Scientist: The target is a DUF1349 domain-containing protein: MEFETWESPFEEGTAWIIDVSWSIDKWSLTKSSGAKVEILGNPKHKDIDLIARVFHEETEALYELAFETVNAYRLLDEHGLLYLWSSERPKKNTFKLKGHPWHEESPLSFAMGNNQEWSHMLVTNDECLEVICSESPKITKVENVRFSGNTT

The starting minibinder is: VSQRTVQEALSIFDRLIEIAEGRNRRQIKKAKNNFIGFIEETDVEFQKLILIYIIDRLSKTQKRFLPGDEEYILLQEAIQKVAELLRQL

All structures and binding outcomes here are predicted rather than measured.

Is the variant with binder glutamate 21 to tyrosine and lysine 30 to tyrosine a tighter or a looser binder than the start?

Colleague: Looser, by prediction. Binder Glu21 and Lys30 form salt bridges with target Lys26 and Asp49 respectively, and Lys30 also contacts target Thr69 and the Val70 backbone. Neutral tyrosines cannot replace those charge pairs, which may explain the loss, but the variant has no reliable modelled placement.

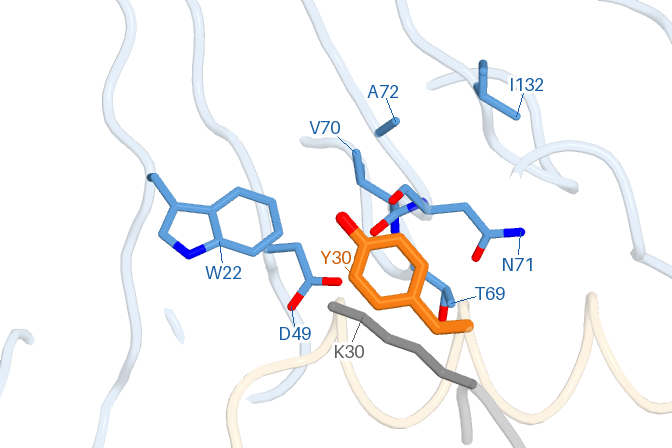
Lysine 30 to tyrosine, overlaid on the starting pose near target Asp49, Thr69 and Val70, with the old side chain gray, the new one orange and target residues blue. Here and below, any dashes link polar atoms that lie close in one sampled model; a bond that most other predictions lack is treated as absent in the text.

Scientist: How do binder phenylalanine 46 to lysine and leucine 66 to aspartate affect the thermodynamic favourability of binding?

Colleague: It is predicted to go down. Binder Phe46 rests against target Pro107 and Leu108, and binder Leu66 against target Thr30. Charged groups are costly to shield from water, so they probably suit these spots poorly, though the new contacts are uncertain.

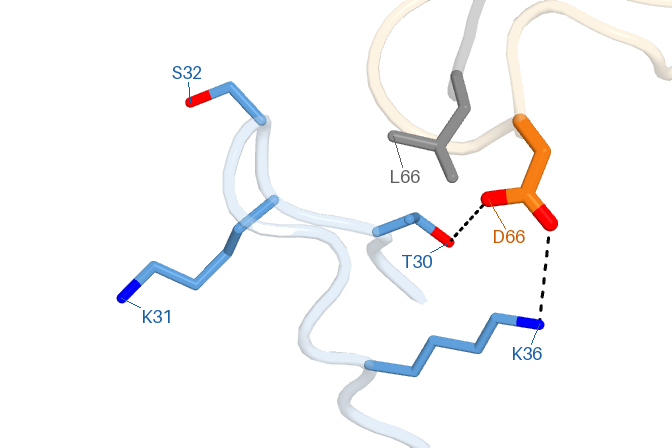
Leucine 66 to aspartate, near target Thr30, Lys31 and Ser32.

Scientist: How does binder asparagine 34 to glutamine look, paired with phenylalanine 46 to lysine?

Colleague: Poor; predicted binding deteriorates, with no dependable docking. Binder Asn34, in helix 2, hydrogen bonds to the target's Ala111 backbone, and a longer amide might overshoot. Lys46 is common to both this variant and the previous one, but its effect is not isolated.

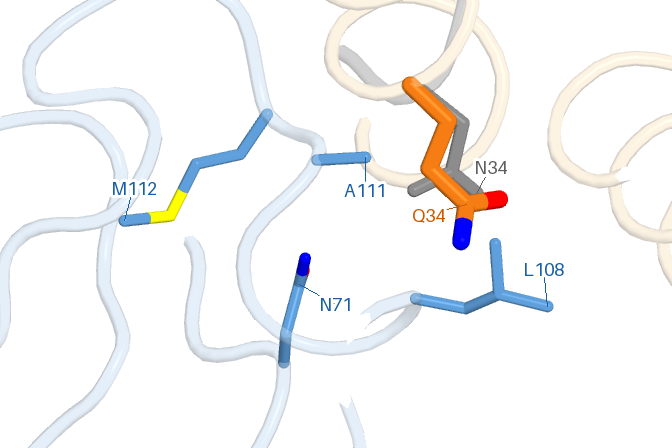
Asparagine 34 to glutamine, near target Asn71, Ala111 and Met112.

Scientist: Is the binder tighter or looser with arginine 26 to threonine and glycine 37 to tyrosine?

Colleague: Looser, in the model. Binder Arg26 forms a salt bridge with target Asp49 and hydrogen bonds to the target backbone at Ser23, His45 and Ile48. Binder Gly37 only grazes the target loop around Gly113. Threonine may lack reach, or tyrosine may crowd the loop; the variant's placement is too uncertain to say.

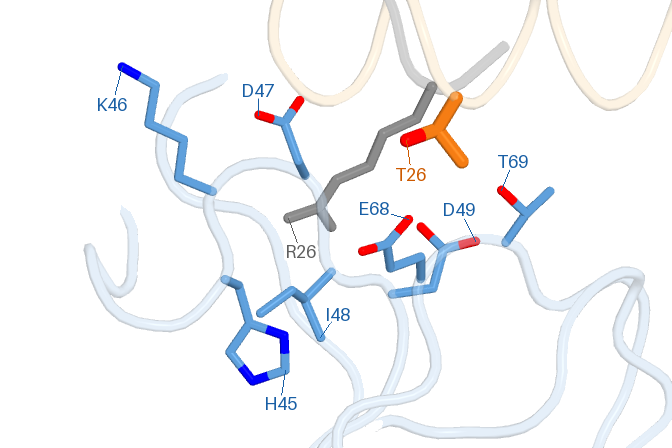
Arginine 26 to threonine, near target His45, Ile48 and Asp49.

Scientist: What does binder arginine 64 to asparagine do to the favourability of binding?

Colleague: Predicted favourability goes up, making this the running best. In helix 3, binder Asn64 still lies against target Leu29 but loses arginine's backbone hydrogen bond with target Thr30. Binder Arg26 also loses its bonds to target His45 and Ile48. These contacts don't explain the gain.

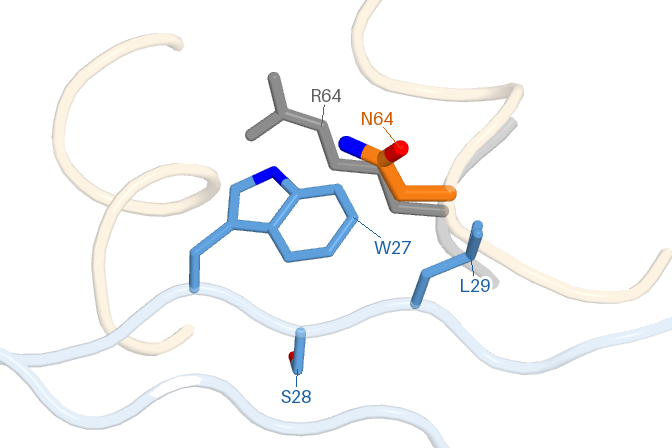
Arginine 64 to asparagine, near target Trp27, Ser28 and Leu29.

Scientist: With Asn64 kept, how does binder glutamate 21 to tryptophan look?

Colleague: Poor; binding is expected to weaken. Binder Glu21, in a loop, lies against target Lys26 and pairs with its charge. The tryptophan variant cannot be placed reliably, but this lone mutation suggests that the charge matters, that the bulk doesn't fit, or both.

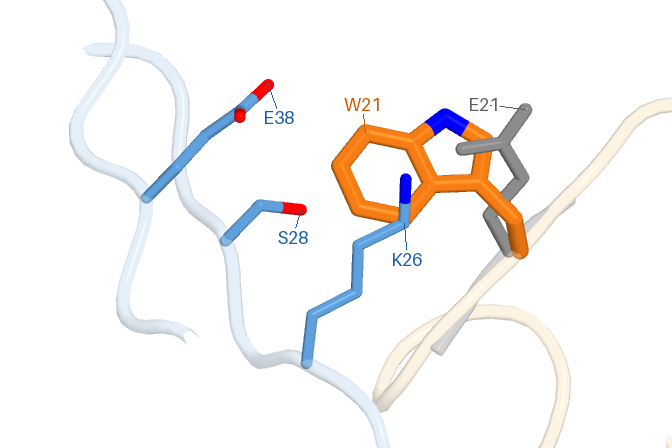
Glutamate 21 to tryptophan, near target Lys26, Ser28 and Glu38.

Scientist: Do binder lysine 30 to leucine and asparagine 33 to serine make binding tighter or looser?

Colleague: Tighter, by prediction, and both join the running best. Binder Leu30 gives up the salt bridge to target Asp49 and nestles against target Thr69, Asn71 and Met112. Binder Ser33 loses contact with target Met112 and Ser134 but bonds to the target's Gly113 backbone. Binder Glu40, Glu41 and Tyr53 gain hydrogen bonds to target Asn114, Gln116 and Asn71 respectively. Nonpolar packing may serve this patch better than charge.

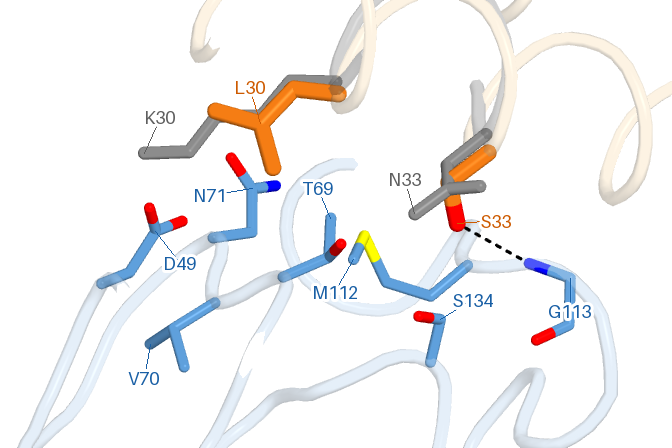
Lysine 30 to leucine and asparagine 33 to serine, near target Thr69, Asn71, Met112 and Gly113.

Scientist: How is favourability affected by binder arginine 26 to threonine and asparagine 34 to phenylalanine?

Colleague: It is essentially unaffected in the model, so neither is kept. Binder Thr26 loses arginine's network and only brushes target Asp49. Binder Phe34 trades a hydrogen bond to target Ala111 for packing against target Asn71, Ala111 and Met112. A gain may be offsetting a loss.

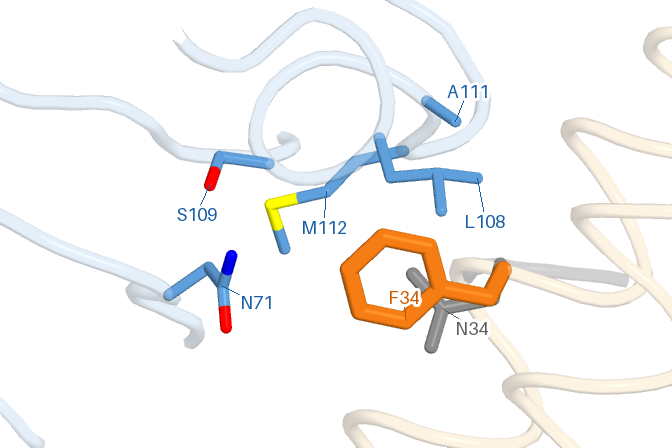
Asparagine 34 to phenylalanine, near target Asn71, Ala111 and Met112.

Scientist: How do binder leucine 30 to phenylalanine and serine 33 to methionine look?

Colleague: Very poor; predicted binding deteriorates sharply. Binder Phe30 touches target Val70 in place of Met112, while binder Met33 lies against target Met112 and Ser134 but loses serine's side-chain bond to target Gly113. Binder Tyr53 also loses its bond to target Asn71. Enlarging residues a helical turn apart may overfill this patch.

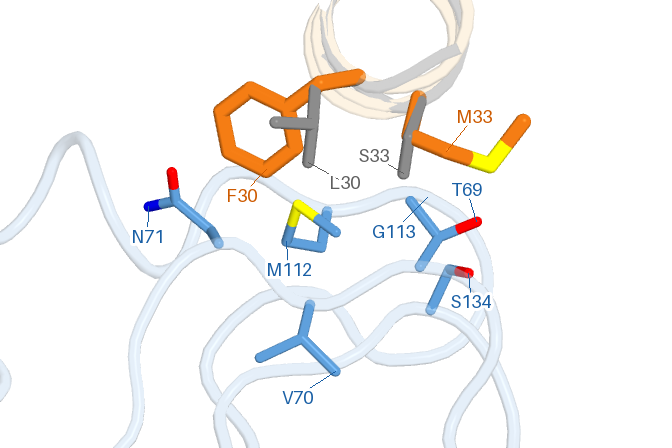
Leucine 30 to phenylalanine and serine 33 to methionine, near target Val70, Met112 and Ser134.

Scientist: Relative to the running best, is the binder tighter or looser with tyrosine 53 to tryptophan and arginine 57 to histidine?

Colleague: Neither; predicted affinity is about the same. Both helix 3 positions lose hydrogen bonds to target Asn71, and binder Trp53 only skims target Leu108. Binder Asn34 switches from target Ala111 to Asn71, perhaps compensating. Neither mutation is kept.

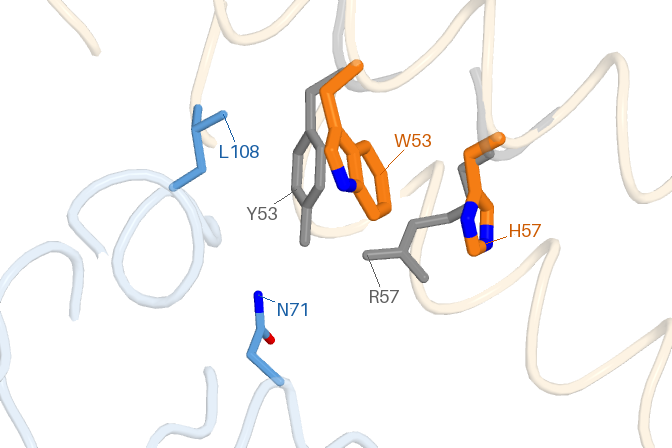
Tyrosine 53 to tryptophan and arginine 57 to histidine, near target Asn71 and Leu108.

Scientist: What happens to favourability with binder serine 33 to asparagine alone?

Colleague: It is predicted to hold steady, so serine stays. Binder Asn33 also bonds to the target's Gly113 backbone and adds contacts with target Asn71 and Met112, while binder Glu41 and Tyr53 lose hydrogen bonds. Since this reversal costs little, binder Leu30 probably supplies the earlier paired gain.

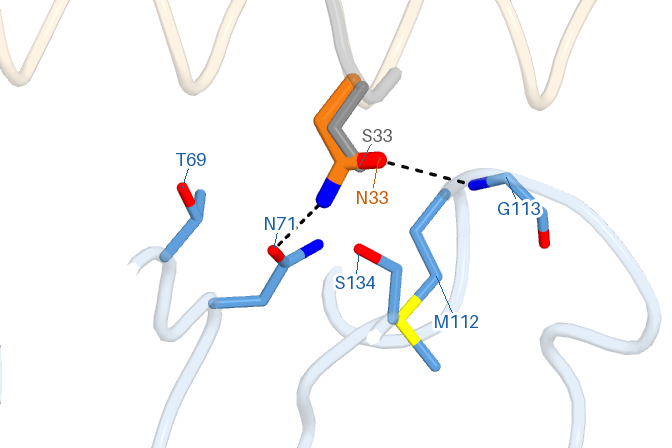
Serine 33 to asparagine, near target Asn71, Met112 and Gly113.

Scientist: How do binder serine 33 to proline and leucine 66 to aspartate look?

Colleague: Poor; modelled binding weakens. Binder Pro33 meets target Met112 and Ser134 but lacks serine's hydroxyl for bonding to target Gly113, and binder Asp66 loses leucine's contact with target Thr30. Proline may strain helix 2, or the lost loop packing may be responsible.

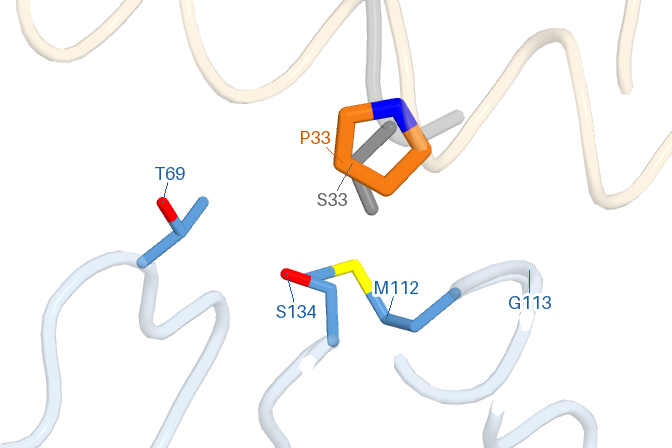
Serine 33 to proline, near target Met112, Gly113 and Ser134.

Scientist: Is binding tighter or looser with binder serine 33 to asparagine plus glutamate 41 to serine?

Colleague: Neither; computed affinity roughly matches the running best, which stands. Binder Asn33 behaves as before. Binder Ser41 gives up glutamate's hydrogen bond to target Gln116 but also removes a negative charge near target Glu117, so the effects may cancel.

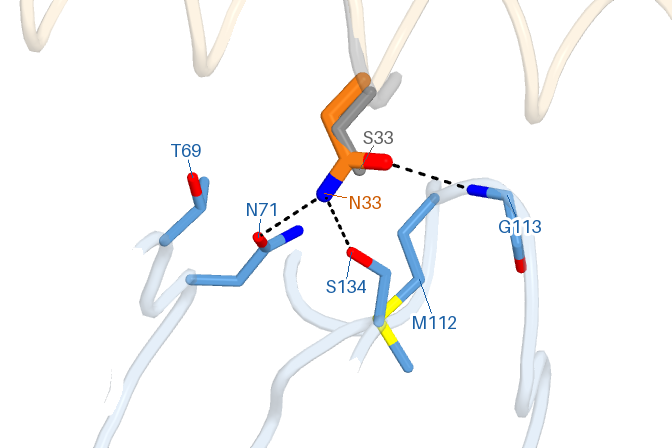
Serine 33 to asparagine, near target Asn71, Gly113 and Ser134.

Scientist: How does favourability respond to binder arginine 23 to asparagine and aspartate 69 to glutamate?

Colleague: It goes up in the prediction, and both enter the running best. Binder Asn23 leaves target Ile24, keeps its contacts with target Lys26 and Trp27, and bonds to the target's Ser28 backbone, as binder Asn24 now does. Binder Glu69 touches and hydrogen bonds to target Thr30, where the shorter aspartate has no lasting contact. Either mutation could help by securing this target strand.

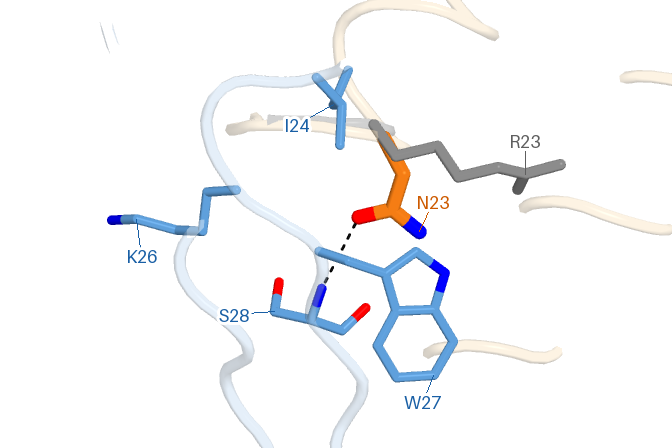
Arginine 23 to asparagine, near target Lys26, Trp27 and Ser28.

Scientist: How does binder arginine 26 to lysine look?

Colleague: Unremarkable, with predicted binding about unchanged, so arginine stays. Lysine still lies against target Trp22, Ile24 and Asp49, but without the salt bridge or the bond to target Ser23. Those polar links seem dispensable here, though a new bond from binder Asn64 to target Thr30 may compensate.

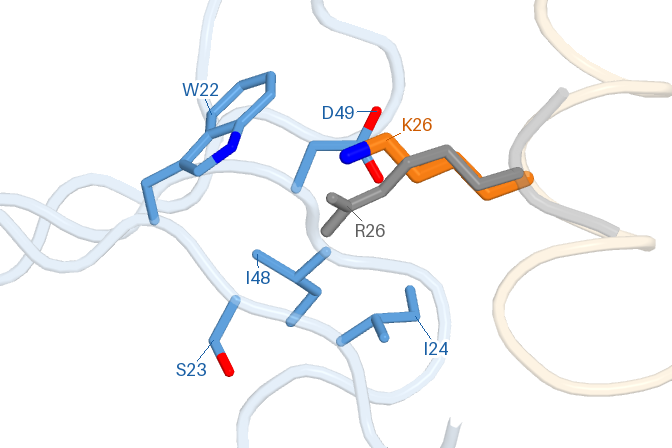
Arginine 26 to lysine, near target Trp22, Ile24 and Asp49.

Scientist: Is the binder tighter or looser with isoleucine 36 to tyrosine and arginine 57 to glycine?

Colleague: Neither; expected affinity is similar, and the running best stands. Binder Tyr36 only grazes target Gly113, where isoleucine packs, and binder Gly57 loses the bond to target Asn71. This suggests that neither original contact is essential.

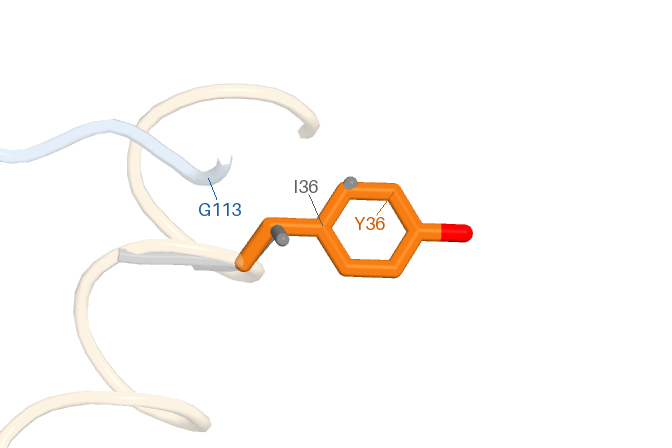
Isoleucine 36 to tyrosine, near target Gly113.

Scientist: How do binder asparagine 23 to aspartate and leucine 30 to methionine affect favourability?

Colleague: It is predicted to go down. Binder Asp23 touches target Ile24 but loses the bond to the target's Ser28 backbone, plausibly because aspartate lacks an amide donor. Binder Met30 keeps leucine's partners and adds target Val70, though its flexibility may carry a cost. The two effects cannot be separated.

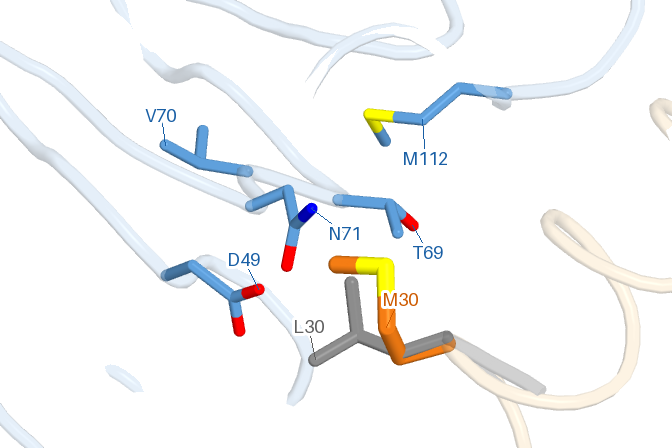
Leucine 30 to methionine, near target Thr69, Val70, Asn71 and Met112.

Scientist: Which design ranks highest overall?

Colleague: The binder combining arginine 23 to asparagine, lysine 30 to leucine, asparagine 33 to serine, arginine 64 to asparagine and aspartate 69 to glutamate. It has a confidently modelled interface and is predicted to bind far better than the start: VSQRTVQEALSIFDRLIEIAEGNNRRQIKLAKSNFIGFIEETDVEFQKLILIYIIDRLSKTQKNFLPGEEEYILLQEAIQKVAELLRQL

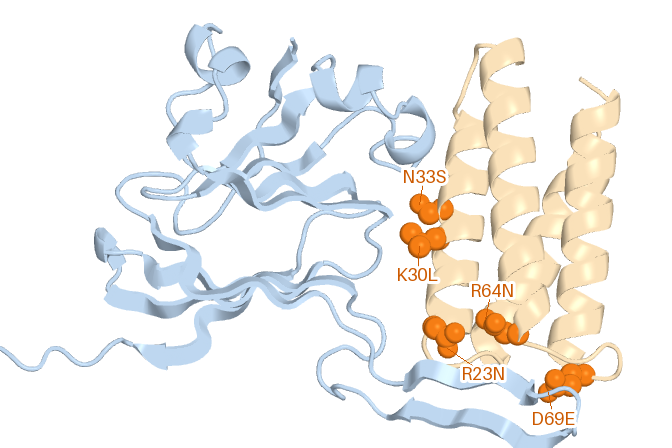
The final complex, with the target pale blue, the binder pale orange and side chains that differ from the start as orange spheres.

Scientist: What does this target want from a binder?

Colleague: The predictions favour a medium-sized nonpolar side chain, leucine, at binder position 30 against target Thr69, Asn71 and Met112, with a small polar serine or asparagine at binder position 33. Along the target strand from Lys26 to Thr30, they favour binder Glu21 for charge pairing, Asn64 over arginine, and Asn23 with Glu69 for hydrogen bonding. They also support keeping binder Phe46 and Leu66 hydrophobic, though only through paired mutations. Binder position 26 accepts arginine or lysine, and positions 36, 41, 53 and 57 appear more forgiving.

In the binder, the predictions disfavour aromatics at 21 and, with the same caution about pairs, aromatics or methionine at 30, methionine or proline at 33, aspartate at 23 or 66, and lysine at 46.